Mutational analysis of a nanobody designed against an ArsR-type domain protein

The target is an HTH arsR-type domain-containing protein from unclassified Chloroflexota.

Target sequence: MNEKPETRISSMLTQIQQPARMQILLIIGESETCVCHIEAIIGMRQATISQHLMGLRKAGLVSTRRDGRHIYYRLTKPEIIKLLHHAARVVEISPDALDHFSLKPFPGCTCPQCNPDPDRKSVC

Starting nanobody, numbered sequentially along the chain: QVQLQESGGGLVQPGGSLRLSCAASGFTFSDYYLRWYRQAPGEEREFVAFITRDGSYTNYADSVKGRFTISRDNGKNTLYLQMNSLKPEDTAVYFCVAEKKNEPPSWGQGTQVTVSS

Computed backbone of the complex, before any changes:
């Protein structure tokens, strides 16, 4: 591979530079997350969230697991969360302002992780 | 056990102000993220405001931005909502919510705010 190191880093940063993608990565964190949980937090349409997730998956930053009707996303490179925290330090943002994205259960969310009723199917 | 009790609700005219309080007990208050939600009759609960544990970041629903201010006093285990320039549309039961990672959210019982001429 003759690709320069700075080019590889630049390519990865380009894939995550959008604020919506930063939010999605922070929401997933070190857990598994479905699209409806992400929608509950940021209010973006599920189709738009799915497009971002497809881009992140193509970039090798998220992977999927199917469990019945639900597709769960997880980070393949959890170190990206530490990268975002370091970036926050550069712009003088408290870690607390980022850590809240990974809260679960989230109020009003119907995903299986936030509403684990075994007799009830999620519409996610 | 997380216990939350709202107070400060009441009847107020349009353009008026109220300050809601949420007294917390039974937990380490500074470890929890806090929110205000509201619910009008026949409506779903609606997000109002959010504050981080250290107070460094706050977020508001667009409908209240610039009129409401969330704050917390970790020394008094109390969450506040200062509501200014009240409108009839703000009429609702207001709830405080405490959140910590890997715990179900804890809800207060609510306090009624009525904005009517």
């Amino acid at each position: 591979m003759n690709e320069k190191p700075e080019t590889r880093i630049s390519s990865m940063l380009t894939q995550i530079q959008q604020p919506a993608r930063m939010q999605i990565l922070l929401i997933i964190g070190e857990s598994e997350t479905c699209v409806c949980h992400i929608e509950a937090i940021i209010g973006m349409r599920q189709a738009t969230i799915s497009q971002h997730l497809m881009g992140l998956r193509k970039a090798g930053l998220v992977s999927t697991r199917r469990d019945g009707r639900h597709i769960y996303y997880r980070l393949t490179k959890p170190e990206i969360i530490k990268l975002l925290h370091h970036a926050a330090r550069v712009v003088e943002i408290s870690p607390d302002a980022l850590d809240h994205f990974s809260l679960k259960p989230f109020p009003g969310c119907t995903c299986p992780q936030c509403n684990p009723d075994p007799d009830r199917k999620s519409v996610c | 056990q997380v216990q939350l009790q709202e107070s400060g609700g009441g009847l107020v005219q349009p353009g008026g102000s109220l300050r809601l309080s949420c007294a917390a007990s039974g937990f380490t208050f500074s470890d929890y993220y806090l929110r205000w939600y509201r619910q009008a009759p026949g409506e779903e609960r609606e997000f109002v405001a959010f504050i981080t544990r250290d107070g460094s970041y706050t977020n508001y629903a667009d409908s209240v931005k610039g009129r409401f201010t969330i704050s917390r006093d970790n020394g008094k285990n109390t969450l506040y909502l200062q509501m200014n320039s009240l409108k009839p549309e703000d009429t609702a039961v207001y709830f405080c919510v405490a959140e910590k990672k890997n715990e179900p959210p804890s809800w207060g019982q609510g306090t009624q705010v009525t904005v009517s001429s």

All structures and outcomes described here come from computational prediction, and none has been tested experimentally.

The first mutant combines Y33F in CDR1 with P104V in CDR3, and is predicted to have improved affinity for the target. In the starting design, the binder's Tyr33 hydrogen bonds to target Asp96 and packs against Asp96, His100 and Leu103. Phe33 gives up the hydrogen bond but keeps the packing and extends it to target Asp99, which suggests that the ring matters more than the hydroxyl on this helical surface. Binder residue 104 only grazes target Pro105, whether as proline or valine. The visible change is thus at position 33, although this mutant cannot apportion the gain. Both mutations are carried forward in the template, the best design so far, on which each new mutant is built.

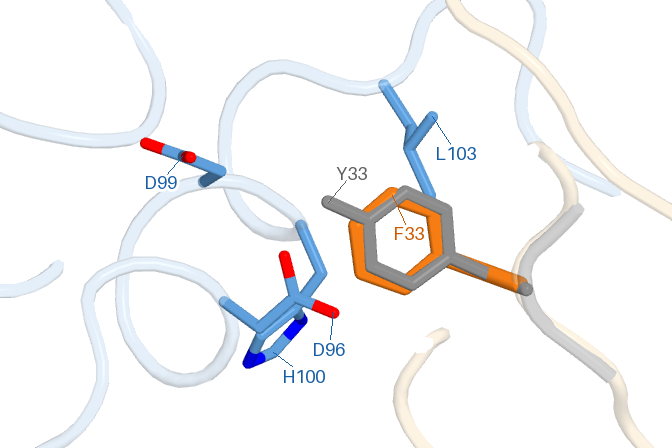
Y33F beside target Asp96, Asp99, His100 and Leu103, with the old side chain in gray, the new one in orange and target residues in blue. Only one of the repeated predictions is pictured each time, with dashes for its possible hydrogen bonds; the text counts only contacts that most of the models share.

With T52A in CDR2, the binder is predicted to hold the target less firmly. Its Thr52 rests against target Asp96, as does the replacement alanine, and binder Tyr57 gains contact with target His100. The contacts alone do not explain the decline, though alanine may fill the space less well than the branched threonine. The template keeps Thr52.

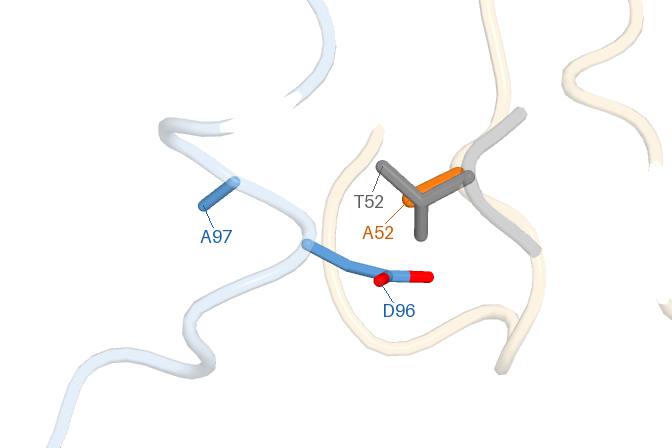
T52A with target Asp96 and Ala97.

Predicted binding after F33I in CDR1 and E99D in CDR3 is far worse than that of the template. Binder residue 33 keeps target Asp99 but exchanges Asp96, His100 and Leu103 for Phe101, and the shortened residue 99 also moves to Phe101, leaving target Leu103 and Pro107. The whole pose shifts. Binder Thr52 picks up target Ala97, while binder Asp54 loses its hydrogen bonds to target Ser94 and Asp96 and its packing on the latter. Removing a flat ring and shortening a side chain together plausibly unseats the binder, but neither mutation can be blamed individually.

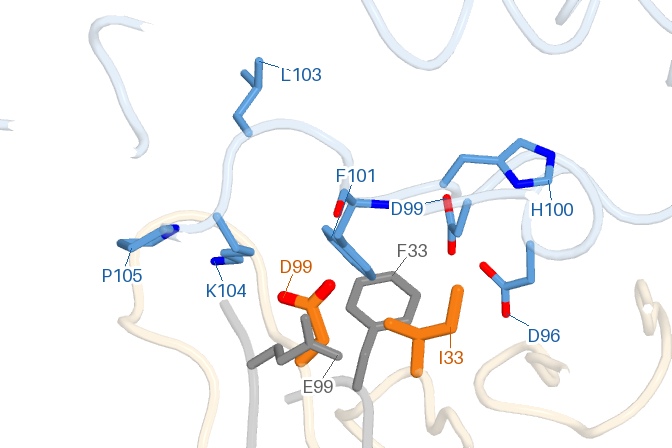
F33I and E99D with target Asp96, Asp99, His100, Phe101, Leu103, Lys104 and Pro105.

If F29I is made in CDR1, the binder is expected to bind about equally well. Neither phenylalanine nor isoleucine makes a lasting contact with the target here, so exchanging one hydrophobic residue for another probably goes unnoticed at the interface. The template retains Phe29.

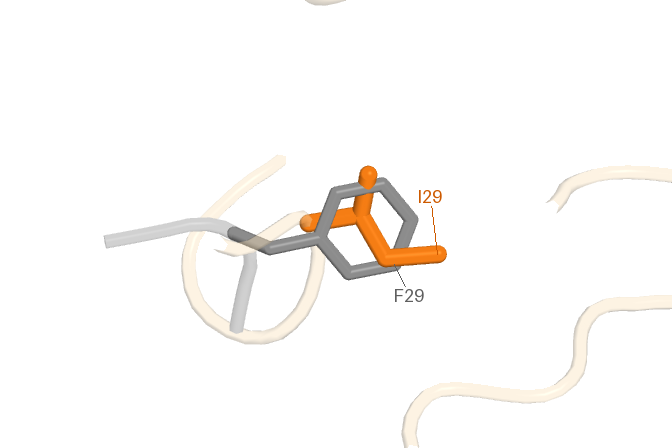
F29I, with no target residue near enough to be drawn.

The binder with R53Y in CDR2 falls far short of the template in predicted binding. In the template, Arg53 packs against target Asp96, forms a backbone hydrogen bond with it, and makes salt bridges to both Asp96 and Asp99. The tyrosine mutant cannot be placed on the target with confidence, so its contacts are unknown. A likely reason is that a neutral, rigid ring cannot replace a flexible, positive side chain beside these carboxylates.

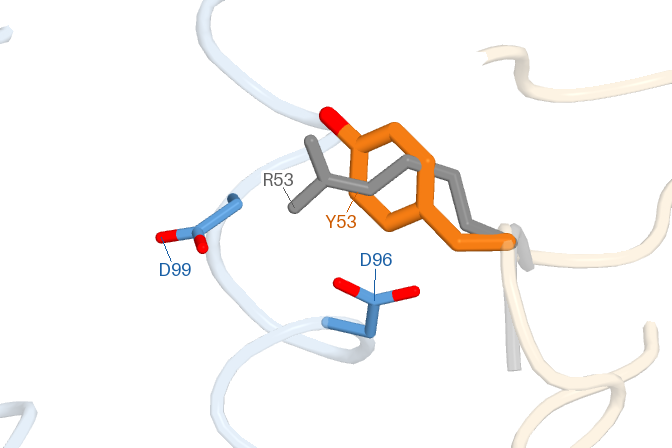
R53Y, laid onto the pose of the earlier design, with target Asp96 and Asp99.

R35P, at the end of CDR1, greatly weakens predicted affinity. The binder's Arg35 lies against Phe106 in the target loop that follows the helix, whereas the proline mutant has no reliable binding pose. Proline lacks the reach of arginine and also removes a backbone NH from a β-strand. The loss may therefore reflect a disturbed nanobody fold as well as a missing contact.

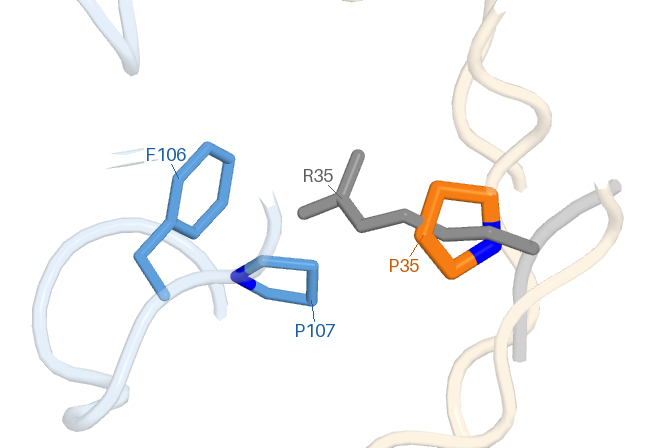
R35P with target Phe106 and Pro107.

With T52Y, the modelled hold on the target is much weaker. The compact Thr52 of the binder sits directly against target Asp96, and with tyrosine in its place no dependable complex emerges. The ring is probably too large for this space. Together with the milder decline for alanine, this points to a position with a narrow tolerance for size.

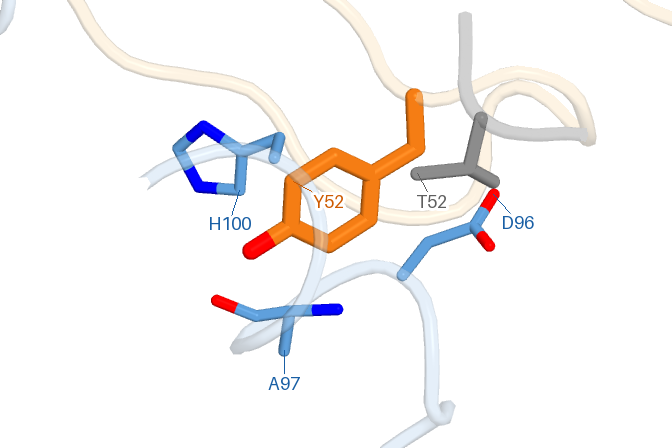
T52Y with target Asp96, Ala97 and His100.

Computed binding after E99L in CDR3 is better than that of the template. The binder's Glu99 packs against target Leu103 and Pro107, and Leu99 keeps the same partners. Both are nonpolar and offer a carboxylate no compensating charge, so leucine presumably preserves the packing while avoiding the cost of shielding an acid from water. E99L joins Y33F and P104V in the template.

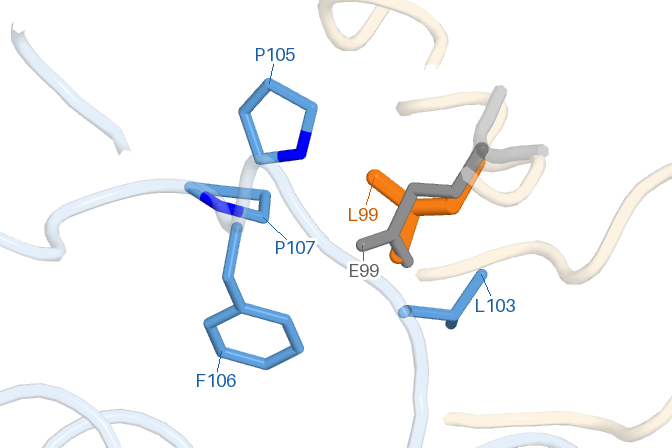
E99L with target Leu103, Pro105, Phe106 and Pro107.

If R53Y is made together with N102E in CDR3, the binder is predicted to bind far worse. In the template, Arg53 pairs with target Asp96 and Asp99, and the backbone of binder Asn102 hydrogen bonds to that of target Lys104. The mutant again yields no trustworthy pose. Since R53Y alone had this effect on the previous template, it may be sufficient here, and little can be concluded about N102E.

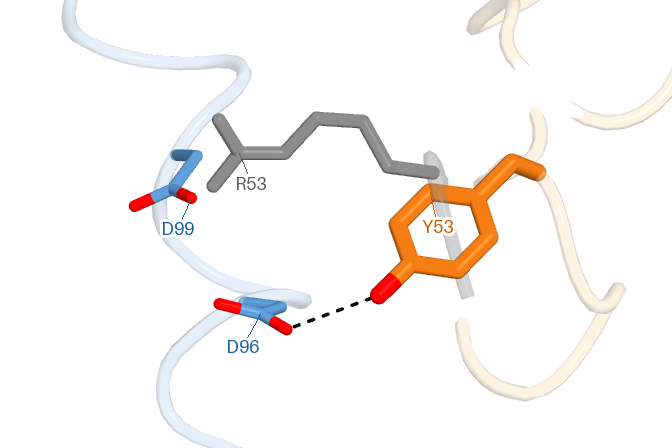
R53Y with target Asp96 and Asp99.

The binder with S56Q in CDR2 and V104E in CDR3 is predicted to underperform the template by a wide margin. Its Ser56 only brushes target Ser94, and Gln56 makes no stable contact at all. At position 104, glutamate packs against target Pro105, which valine scarcely reaches. Bringing a charge against a nonpolar ring could be costly, as inferred for Glu99, but these modest contact changes do not clearly account for so large a loss, and the mutations are not separated.

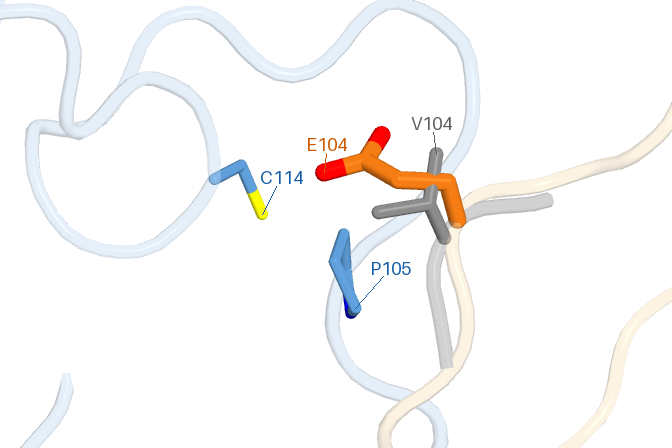
V104E with target Pro105 and Cys114.

Y57D in CDR2 sharply lowers predicted affinity. The ring of binder Tyr57 covers Ala97 on the target helix, while the aspartate mutant has no well-defined position on the target. The mutation removes a broad packing surface and adds negative charge near an already acidic patch, and either change could be responsible.

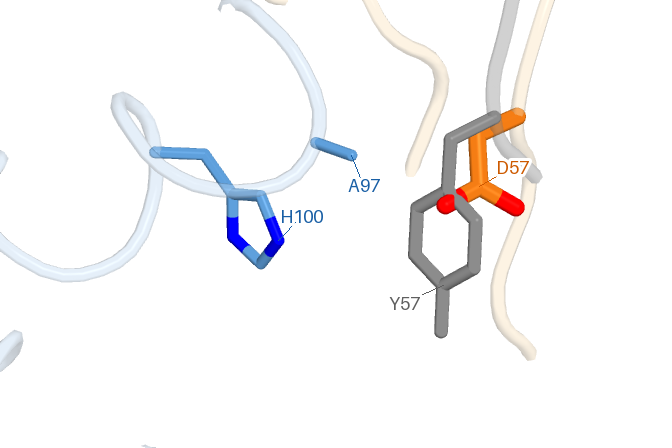
Y57D with target Ala97 and His100.

With R53I, the binder is expected to hold the target far less firmly. Ile53 retains the backbone hydrogen bond to target Asp96 but loses the packing on that residue and the salt bridges to Asp96 and Asp99. This mutant is more informative than R53Y because its contacts can be read: the backbone interaction survives and is evidently insufficient. Both replacements suggest that the long, positive side chain is what this site requires.

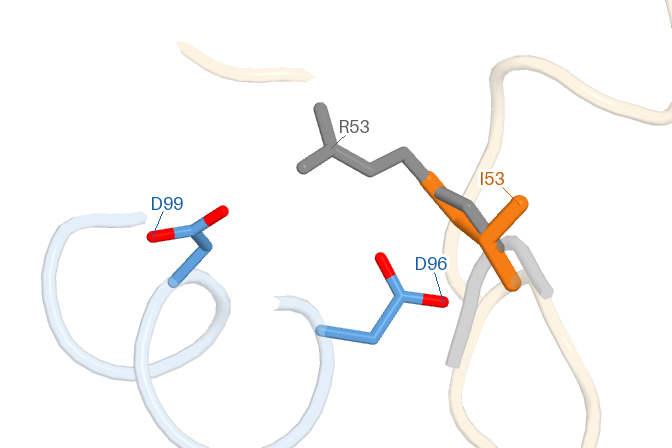
R53I with target Asp96 and Asp99.

Predicted binding after F33Y and T52S is much poorer than that of the template. The restored Tyr33 of the binder still packs against target His100 and Leu103, but lacks the contacts that phenylalanine makes with Asp96 and Asp99. Ser52 remains against target Asp96, and binder Tyr57 gains contact with target His100, as it did with Ala52. Adding a hydroxyl at one position and removing a methyl at the other may loosen the fit around Asp96, though the share of each is unresolved.

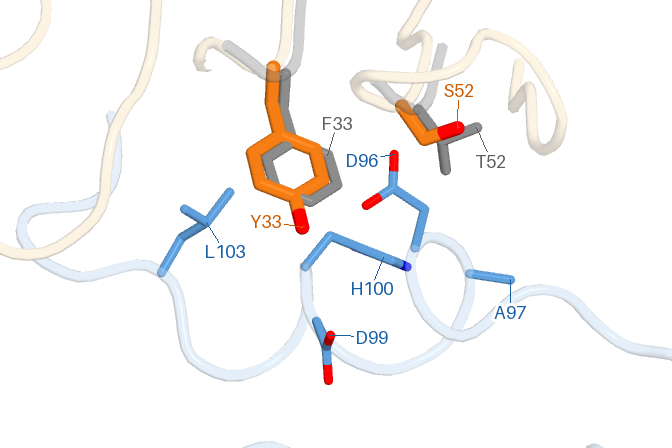
F33Y and T52S with target Asp96, Ala97, Asp99, His100 and Leu103.

If T52N and D54E are made in CDR2, the binder is computed to bind far worse. Asn52 keeps the packing on target Asp96 and adds a hydrogen bond to it. Glu54 reproduces the interactions of Asp54, including hydrogen bonds to target Ser94 and, through the backbone, to Asp96, whose like charge remains close by. However, binder Phe33 loses contact with Asp96. The two larger side chains may crowd this region and displace the ring, and the added hydrogen bond does not make up the difference.

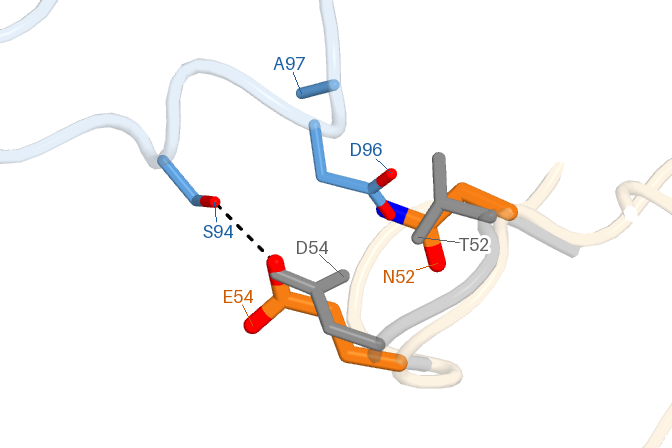
T52N and D54E with target Ser94, Asp96 and Ala97.

The binder with K100L in CDR3 trails far behind the template in predicted affinity. Lysine and leucine alike make only glancing contact with target Leu103, so the contacts leave this result unexplained. The binder's Lys100 might support the conformation of CDR3 or supply useful positive charge near the acidic helix, but both ideas are conjecture.

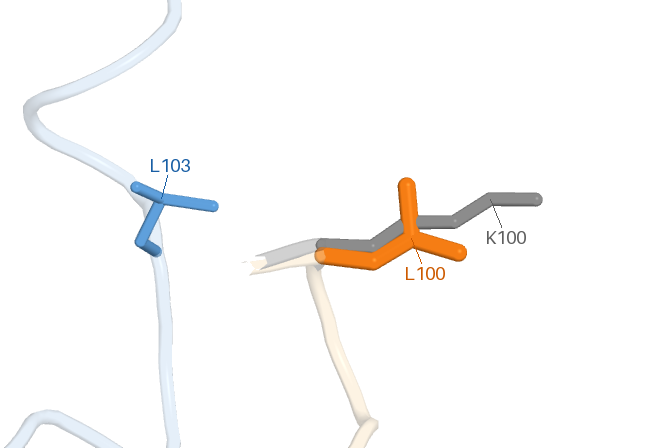
K100L with target Leu103.

F33Y on its own markedly weakens predicted affinity. The binder's Tyr33 hydrogen bonds to target Asp96 and to the backbone of His100, and still packs against Asp96, His100 and Leu103. It loses contact with target Asp99, however, and binder Trp107 in the framework comes away from target Pro107. The hydroxyl may hold the ring in a position that compromises packing elsewhere. This mutant isolates the preference for phenylalanine in the current template, and suggests that Y33F contributed to the original gain and that its reversal contributed to the loss seen alongside T52S.

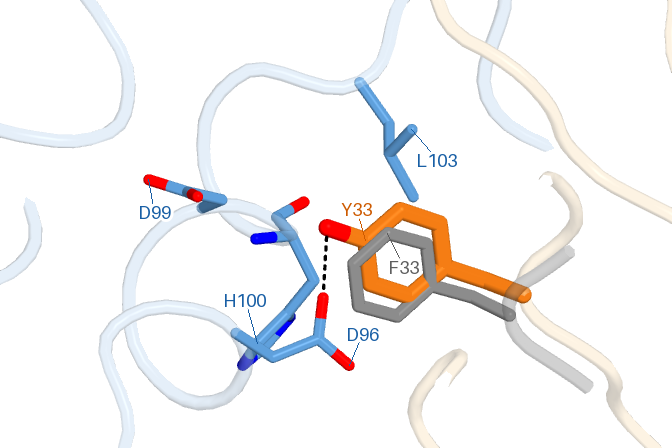
F33Y with target Asp96, Asp99, His100 and Leu103.

The best design overall carries Y33F, E99L and P104V. It is predicted to bind far better than the starting nanobody, and its interface is modelled with confidence.

Final sequence: QVQLQESGGGLVQPGGSLRLSCAASGFTFSDYFLRWYRQAPGEEREFVAFITRDGSYTNYADSVKGRFTISRDNGKNTLYLQMNSLKPEDTAVYFCVALKKNEVPSWGQGTQVTVSS

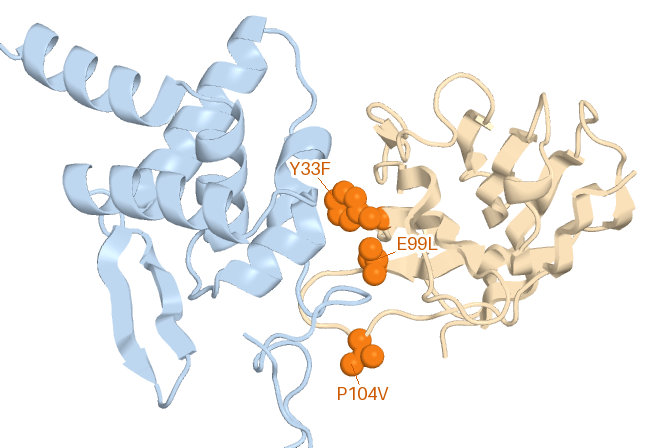
The final complex, with the target in pale blue, the binder in pale orange and the side chains that differ from the start as orange spheres.

Taken together, the predictions favor a binder that meets the target's acidic helix with positive charge and close packing. On the binder, this means arginine at position 53 to pair with target Asp96 and Asp99, phenylalanine at 33 to lie across those residues, His100 and Leu103, and tyrosine at 57 over Ala97. The compact Thr52 is preferred to both alanine and tyrosine, and is best kept together with Asp54, which hydrogen bonds to target Ser94 and Asp96.

Along the target's following loop, the predictions favor nonpolar contact, with binder Leu99 against Leu103 and Pro107 and binder Arg35 lying on Phe106. The binder's Phe50, Tyr37, Lys101, Pro105 and Trp107 add packing that has not been probed by mutation, and its Asn102 supplies a backbone hydrogen bond to target Lys104. Binder Lys100 is worth retaining despite its slight contact, whereas position 29 tolerates isoleucine. The changes to avoid are loss of the charge at 53, bulk at 52, proline at 35, acidic residues at 57 and 99, and a hydroxyl on the ring at 33, where extra hydrogen bonds appear to be a poor exchange for packing.